# Self-Test: Reading Edits in a Minibinder Against Ribosomal Protein uL24

Target, large ribosomal subunit protein uL24 from Bacteria candidate phyla (possibly one domain of it): MRIKKGDNVRVMTGKDKGKEGKVARAMPSRGFVVIEGINVFKKHARPKRQGEKGEIIDVVRPLPASNVRILCPACGPTRIAMKMDGKNKSRICRKCGKAL
Binder, the 91-residue starting minibinder: HRIIEQAERLLNMLRNGASDEDIRYLIYEYYLQLMKSEDIDEDTDMYFMLIFRLIMILDDAAKGGGYTQETVERMIRAIEEFLREFERRHQ

The two are predicted to dock like this:
């Protein structure tokens, strides 16, 4: 999995198809990602501070990484290619070659 | 070993009859810690999936028949499975 925390992605399948968001957490060993604002439900939270009412939090359901694509600024949803620059690898848009 | 300490604490609380409110607060506290964590490793990913699974079991209970002994047993089994897998990976 080449998607990282902070990437902008679009959901390509399922009930959230077409939605876009920033990756909040990538889980490479499981092949899942958590995307801000997508696949969210609210839960009762513990009391936030002394004397305050409980807080409602967003719980974001993980999505399979195969269900999303990274957004290239020029091309929109794209696949990630790896560019070798000596010992360094960098992610590039497979369509236009711009850095991702 | 903080992941194991947290998982064992949840397990002990459930085995000792922790209330819906008590177990839910701790699970959500651990979820928030994981969402803020910068750790990217297989153990943390596996633990995130456990915590998320526990949240889903609580959500099912809230939408259905409530927090019952079946709910508790589902959570215990999930944690026990996690602990067995964690141990196996670290043999």

uL24 is a protein of the large ribosomal subunit. All structures and binding outcomes here are computed, and none has been tested in the laboratory.

The site on the target combines strands, a short helix and loops. It offers greasy side chains (Met27, Val34, Ile57, Val59) among basic ones (Lys5, Arg25, Arg30, Lys43, Arg61). The starting binder meets it mainly with helices 2 and 3. From helix 2, binder Tyr28, Tyr31 and Leu32 cover the target's Ile57 and Val59 region. From helix 3, binder Phe48 and Phe52 add aromatic surface, while binder Asp45 and Asp59 pair with target Arg25 and Lys43.

Each candidate is compared with the baseline, the best design so far. Try to guess each answer before reading it.

## Candidate 1: E42D

Q: Binder Glu42, in helix 3, rests against target Ser29. The edit E42D keeps the negative charge but shortens the side chain. What happens?

A: Predicted binding is essentially unchanged, and the baseline stays as it was. Asp42 still rests against Ser29, which probably explains the small effect. Elsewhere, binder Arg89 now lies near target Arg30, a pairing of like charges.

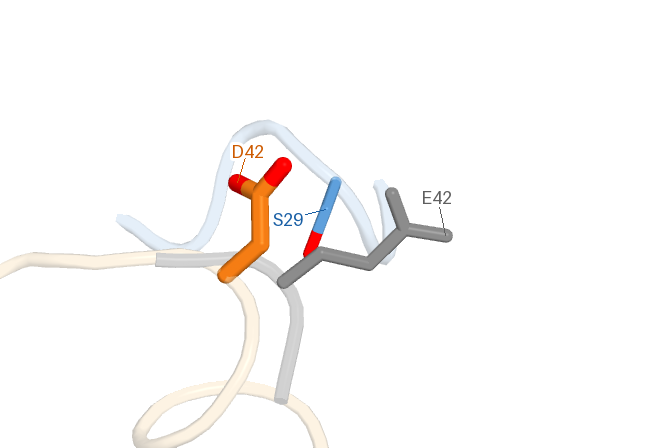
Close-up of E42D, with the old side chain gray, the new one orange and target Ser29 blue. These views use one predicted model apiece and draw its polar contacts as dashes; the description keeps to bonds found in a majority of the models.

## Candidate 2: S37Q

Q: Binder Ser37 sits in the loop between helices 2 and 3 and only grazes target Arg25. The edit S37Q puts a longer polar side chain there. Does the extra reach matter?

A: The candidate is predicted to bind about as well as the baseline, which is kept. Gln37 makes only slight contact with target Lys5 and Arg25, while the backbone of binder Asp39 loses its hydrogen bond to Arg25. The longer side chain seems to find no firm partner.

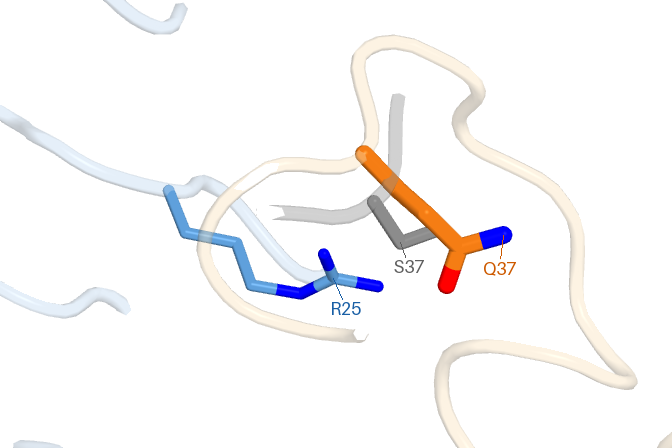
Close-up of S37Q beside target Arg25.

## Candidate 3: F52V

Q: Binder Phe52, in helix 3, packs against target Val59, Arg61 and Pro62. The edit F52V replaces the ring with a small aliphatic group. How costly is the lost bulk?

A: There is no clear predicted change, and the baseline carries on. Val52 keeps Arg61 and Pro62 but loses Val59, as expected of a smaller side chain. Binder Tyr31 gains packing on target Ile57, which may offset the loss.

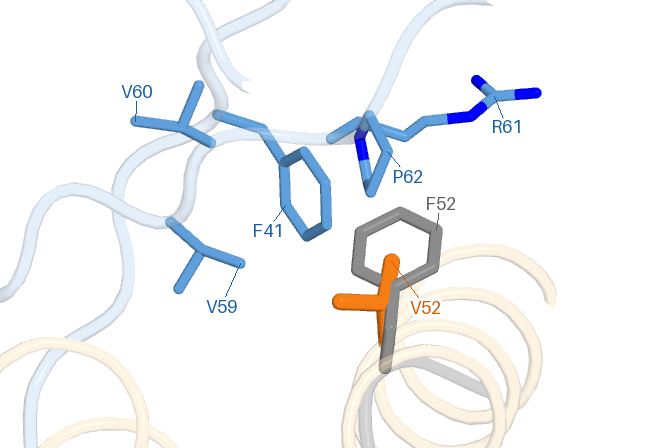
Close-up of F52V, with target Phe41, Val59, Val60, Arg61 and Pro62.

## Candidate 4: D45N and F52M

Q: Two edits arrive together in helix 3. Binder Asp45 has a salt bridge with target Arg25, a hydrogen bond to Ser29 and packing on Met27; D45N removes its charge. Binder Phe52 again packs on target Val59, Arg61 and Pro62; F52M swaps the ring for a flexible, greasy chain. What does the pair do?

A: The pair is predicted to boost binding, and this candidate becomes the baseline. Asn45 keeps a hydrogen bond to Arg25 and the packing on Met27, and Met52 keeps all three of Phe52's contacts. Nearby, binder Tyr31 gains a hydrogen bond to the backbone of target Asp58, and binder Glu42 now hydrogen-bonds to Ser29. Binder Ile40 shifts from target Pro28 to Arg25, and the Asp39 backbone hydrogen bond to Arg25 is lost. The edits were not separated, so neither can claim the gain.

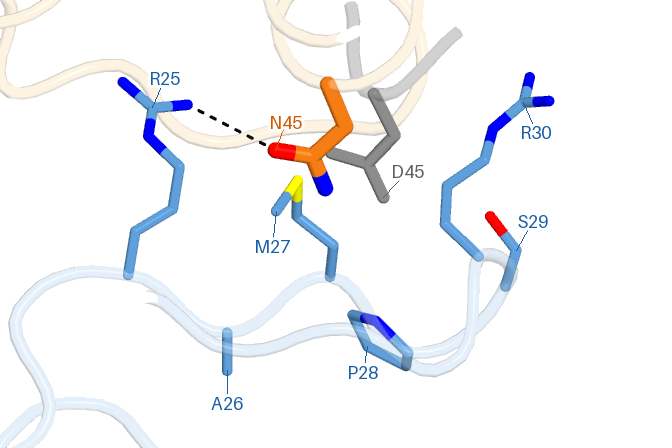
Close-up of D45N, with target Arg25, Ala26, Met27, Pro28, Ser29 and Arg30.

## Candidate 5: E42D

Q: The edit E42D returns on the new baseline, where binder Glu42 has a hydrogen bond to target Ser29 and a salt bridge with target Arg30. Is the shorter acid still acceptable?

A: This time it is a poorer predicted binder, and the baseline holds. Asp42 only skims Ser29 and loses the salt bridge, although binder Met46 gains packing on Arg30. The likely reason is length: the shorter acid does not keep the polar contacts that Glu42 now makes.

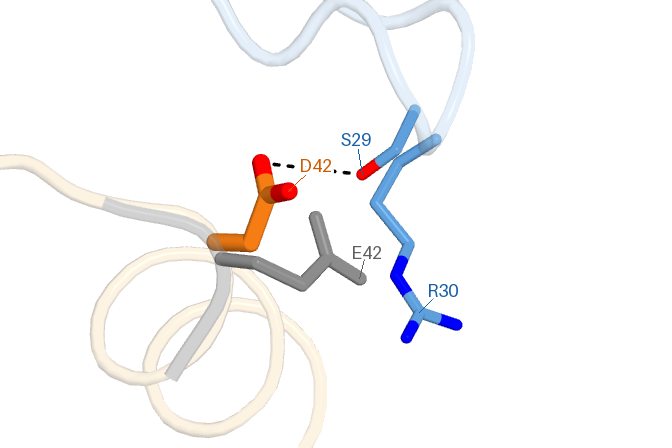
Close-up of E42D, with target Ser29 and Arg30.

## Candidate 6: L83K

Q: Binder Leu83, in helix 4, has no steady contact with the target. The edit L83K introduces a positive charge. Should binding respond?

A: Predicted binding stays level, and so does the baseline. Lys83 makes no steady target contact either, which fits a position away from the interface.

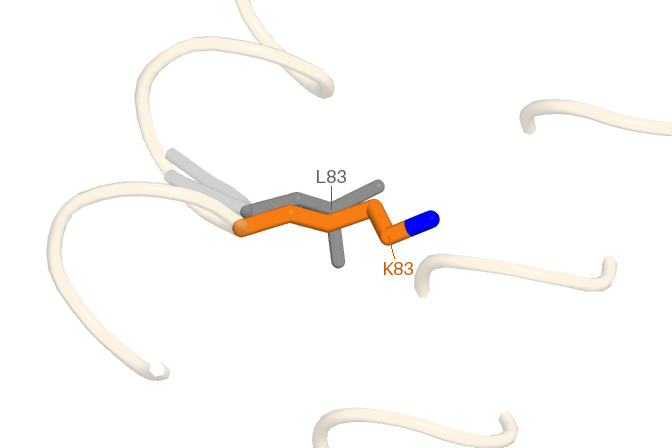
Close-up of L83K, where no target residue is close enough to be drawn.

## Candidate 7: Y25A

Q: Binder Tyr25, in helix 2, packs on target Lys48 in the current baseline. The edit Y25A strips away almost the whole side chain. Is that ring needed?

A: The prediction barely moves, and the baseline is retained. Ala25 makes only faint contact with target Ala45. The packing on Lys48 apparently contributes little.

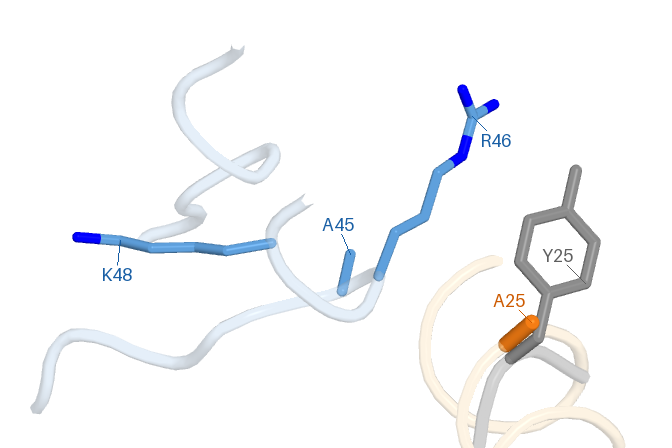
Close-up of Y25A, with target Ala45, Arg46 and Lys48.

## Candidate 8: T44E

Q: Binder Thr44, in helix 3, lies at the margin of target Arg25. The edit T44E offers that arginine a negative charge. Does it form a useful pair?

A: It is predicted to perform on a par with the baseline, which remains in place. Glu44 touches Arg25 as lightly as Thr44 did, and no salt bridge appears. Opposite charge alone seems not to be enough here.

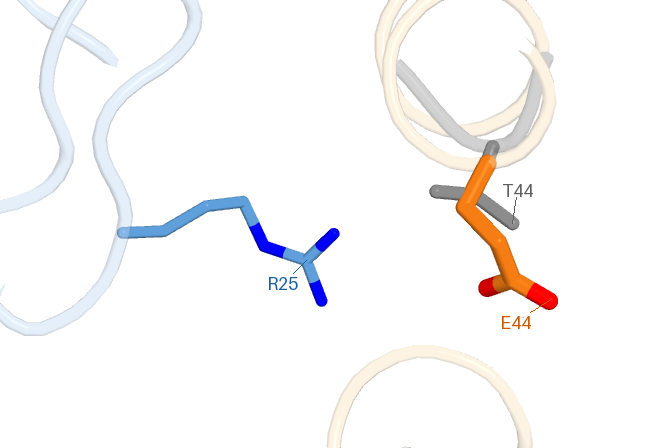
Close-up of T44E beside target Arg25.

## Candidate 9: L34H

Q: Binder Leu34, near the end of helix 2, makes only light contact with target Arg25. The edit L34H exchanges a greasy side chain for a polar ring. What follows?

A: Predicted binding is much the same, and the baseline does not change. His34 also touches Arg25 only lightly, while binder Met46 gains packing on target Arg30. With so little contact before or after, a small effect is unsurprising.

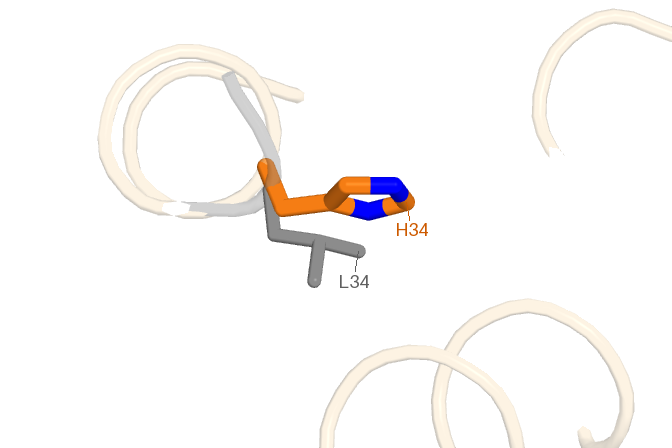
Close-up of L34H, where no target residue is close enough to be drawn.

## Candidate 10: Y31L

Q: Binder Tyr31, in helix 2, packs on target Asp58 and Val59, and its side chain hydrogen-bonds to the backbones of Asp58 and Val60. The edit Y31L keeps a greasy group but removes the ring and hydroxyl. Can leucine stand in?

A: Predicted binding is much weaker, and the baseline is kept. The model gives no reliable placement of this binder on the target, so new contacts cannot be read. A likely factor is that leucine's side chain cannot form hydrogen bonds.

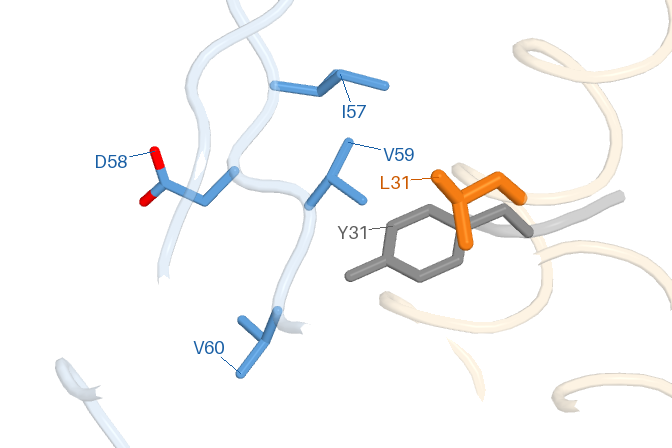
Close-up of Y31L, with target Ile57, Asp58, Val59 and Val60.

## Candidate 11: T44S

Q: Binder Thr44, still only brushing target Arg25, is edited again. T44S keeps the hydroxyl and drops a methyl group. Could so small an edit register?

A: The edit is predicted to boost binding, and the candidate becomes the baseline. Ser44 gains a hydrogen bond to Arg25, while binder Met49 loses its packing on target Phe32. The smaller side chain may let the hydroxyl approach Arg25 more easily.

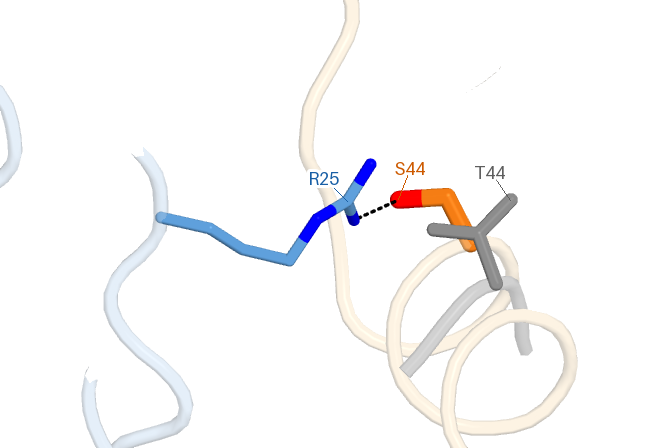
Close-up of T44S beside target Arg25.

## Candidate 12: F48Y

Q: Binder Phe48, in helix 3, packs on target Arg25, Met27, Val34 and Pro62. The edit F48Y keeps the ring and adds a hydroxyl. Does this greasy patch accept a polar group?

A: Predicted binding is stronger, and F48Y joins the baseline. Tyr48 preserves all four packing contacts and adds a side-chain hydrogen bond to the backbone of target Val60. The added hydroxyl probably accounts for the gain.

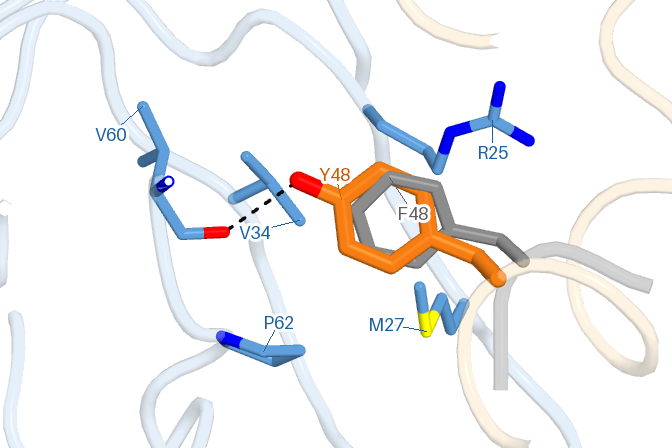
Close-up of F48Y, with target Arg25, Met27, Val34, Val60 and Pro62.

## Candidate 13: Y31H and D59Y

Q: Two edits are combined. Binder Tyr31 packs on target Ile57, Asp58 and Val59 and hydrogen-bonds to the backbones of Asp58 and Val60; Y31H installs a smaller polar ring. Binder Asp59, in helix 3, has a salt bridge with target Lys43; D59Y replaces the acid with a neutral aromatic. What is the net effect?

A: Together they are predicted to diminish binding, and the baseline stands. His31 keeps both hydrogen bonds but packs only on Val59, and Tyr59 hardly meets Lys43. Binder Met46 also loses Arg30, despite new contacts from binder Met35 and Ser37. Lost packing and lost charge pairing may both contribute, but their shares cannot be separated.

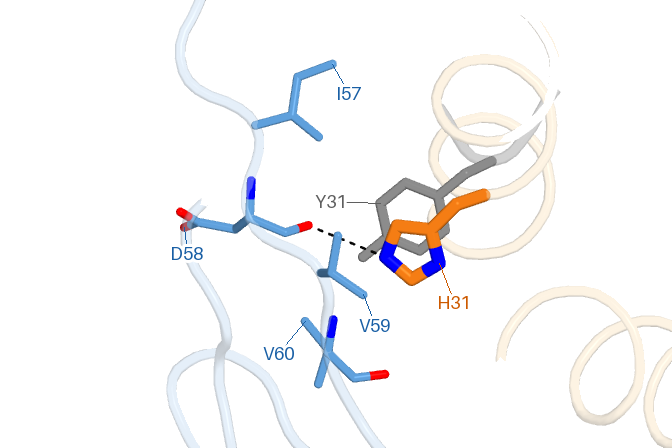
Close-up of Y31H, with target Ile57, Asp58, Val59 and Val60.

## Candidate 14: E21D

Q: Binder Glu21, in helix 2, lies at the fringe of target Arg46. The edit E21D shortens the acid. Is there much to lose?

A: The candidate is predicted to match the baseline, which is left alone. Asp21 has the same slight contact with Arg46 and the same charge, so little has changed.

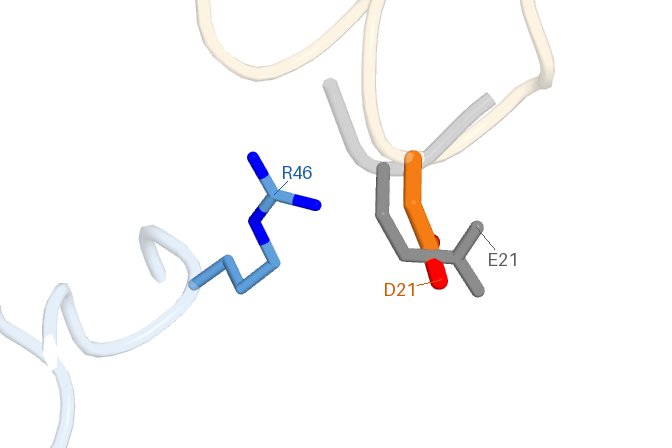
Close-up of E21D beside target Arg46.

## Candidate 15: D39E

Q: Binder Asp39, in the loop before helix 3, has no steady target contact in this baseline. The edit D39E lengthens the acid. Does it reach anything?

A: No meaningful shift is predicted, and the baseline remains. Glu39 also lacks a steady target contact, in line with the flat result.

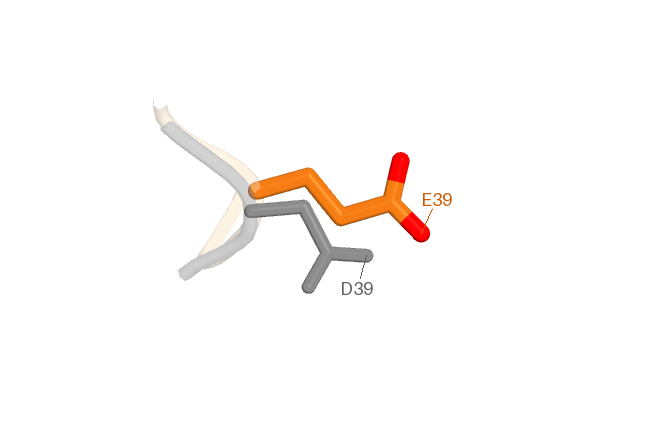
Close-up of D39E, where no target residue is close enough to be drawn.

## Candidate 16: Y48I

Q: Binder Tyr48 packs on target Arg25, Met27, Val34 and Pro62 and hydrogen-bonds to the backbone of Val60. The edit Y48I keeps a greasy side chain without the ring or hydroxyl. Is greasiness sufficient?

A: It is a far poorer predicted binder, and the baseline is unchanged. Ile48 holds only Arg25 and Met27. Binder Ser44 also loses its hydrogen bond to Arg25, and binder Tyr31 its packing on Asp58, while binder Asp39 and Met49 pick up contacts. Losing the aromatic ring and hydroxyl is the likely main cause.

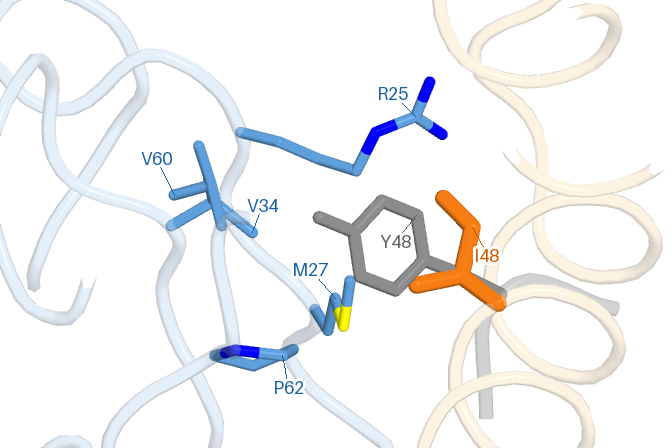
Close-up of Y48I, with target Arg25, Met27, Val34, Val60 and Pro62.

## The Final Design

The best design is the baseline reached with F48Y. It carries D45N, F52M, T44S and F48Y, and its predicted binding is far stronger than that of the starting design.

Final binder: HRIIEQAERLLNMLRNGASDEDIRYLIYEYYLQLMKSEDIDEDSNMYYMLIMRLIMILDDAAKGGGYTQETVERMIRAIEEFLREFERRHQ

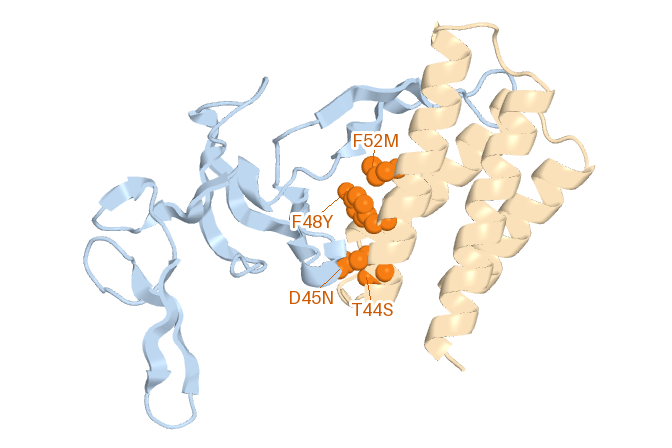
The whole final complex, with the target pale blue, the binder pale orange and the side chains that differ from the start shown as orange spheres.

## What This Target Wants From a Binder

The predictions favor tyrosine at binder positions 31 and 48, where a ring packs on the target and a hydroxyl reaches its backbone. Leucine at 31 and isoleucine at 48 are both predicted to be much weaker, so plain aliphatic side chains are best avoided there. Histidine at 31 also accompanies a loss, though D59Y clouds that result.

Around target Arg25, small polar side chains look suitable. Serine at 44 is favored over threonine, and glutamate there brings no gain. Asparagine at 45 and methionine at 52 are favored as a pair; their separate values are unknown, and valine at 52 made no clear difference in the starting design.

At 42, glutamate is the safer choice: shortening it was harmless at first but costly once it bonded to Ser29 and Arg30. An acid at 59 can pair with Lys43, though its own worth was never isolated. Binder Tyr28, Leu32 and Ile55 supply greasy contacts to the strands, but no edit tested them.

Positions 21, 25, 34, 37, 39 and 83 tolerated the edits tried, so they are less promising places to seek large gains.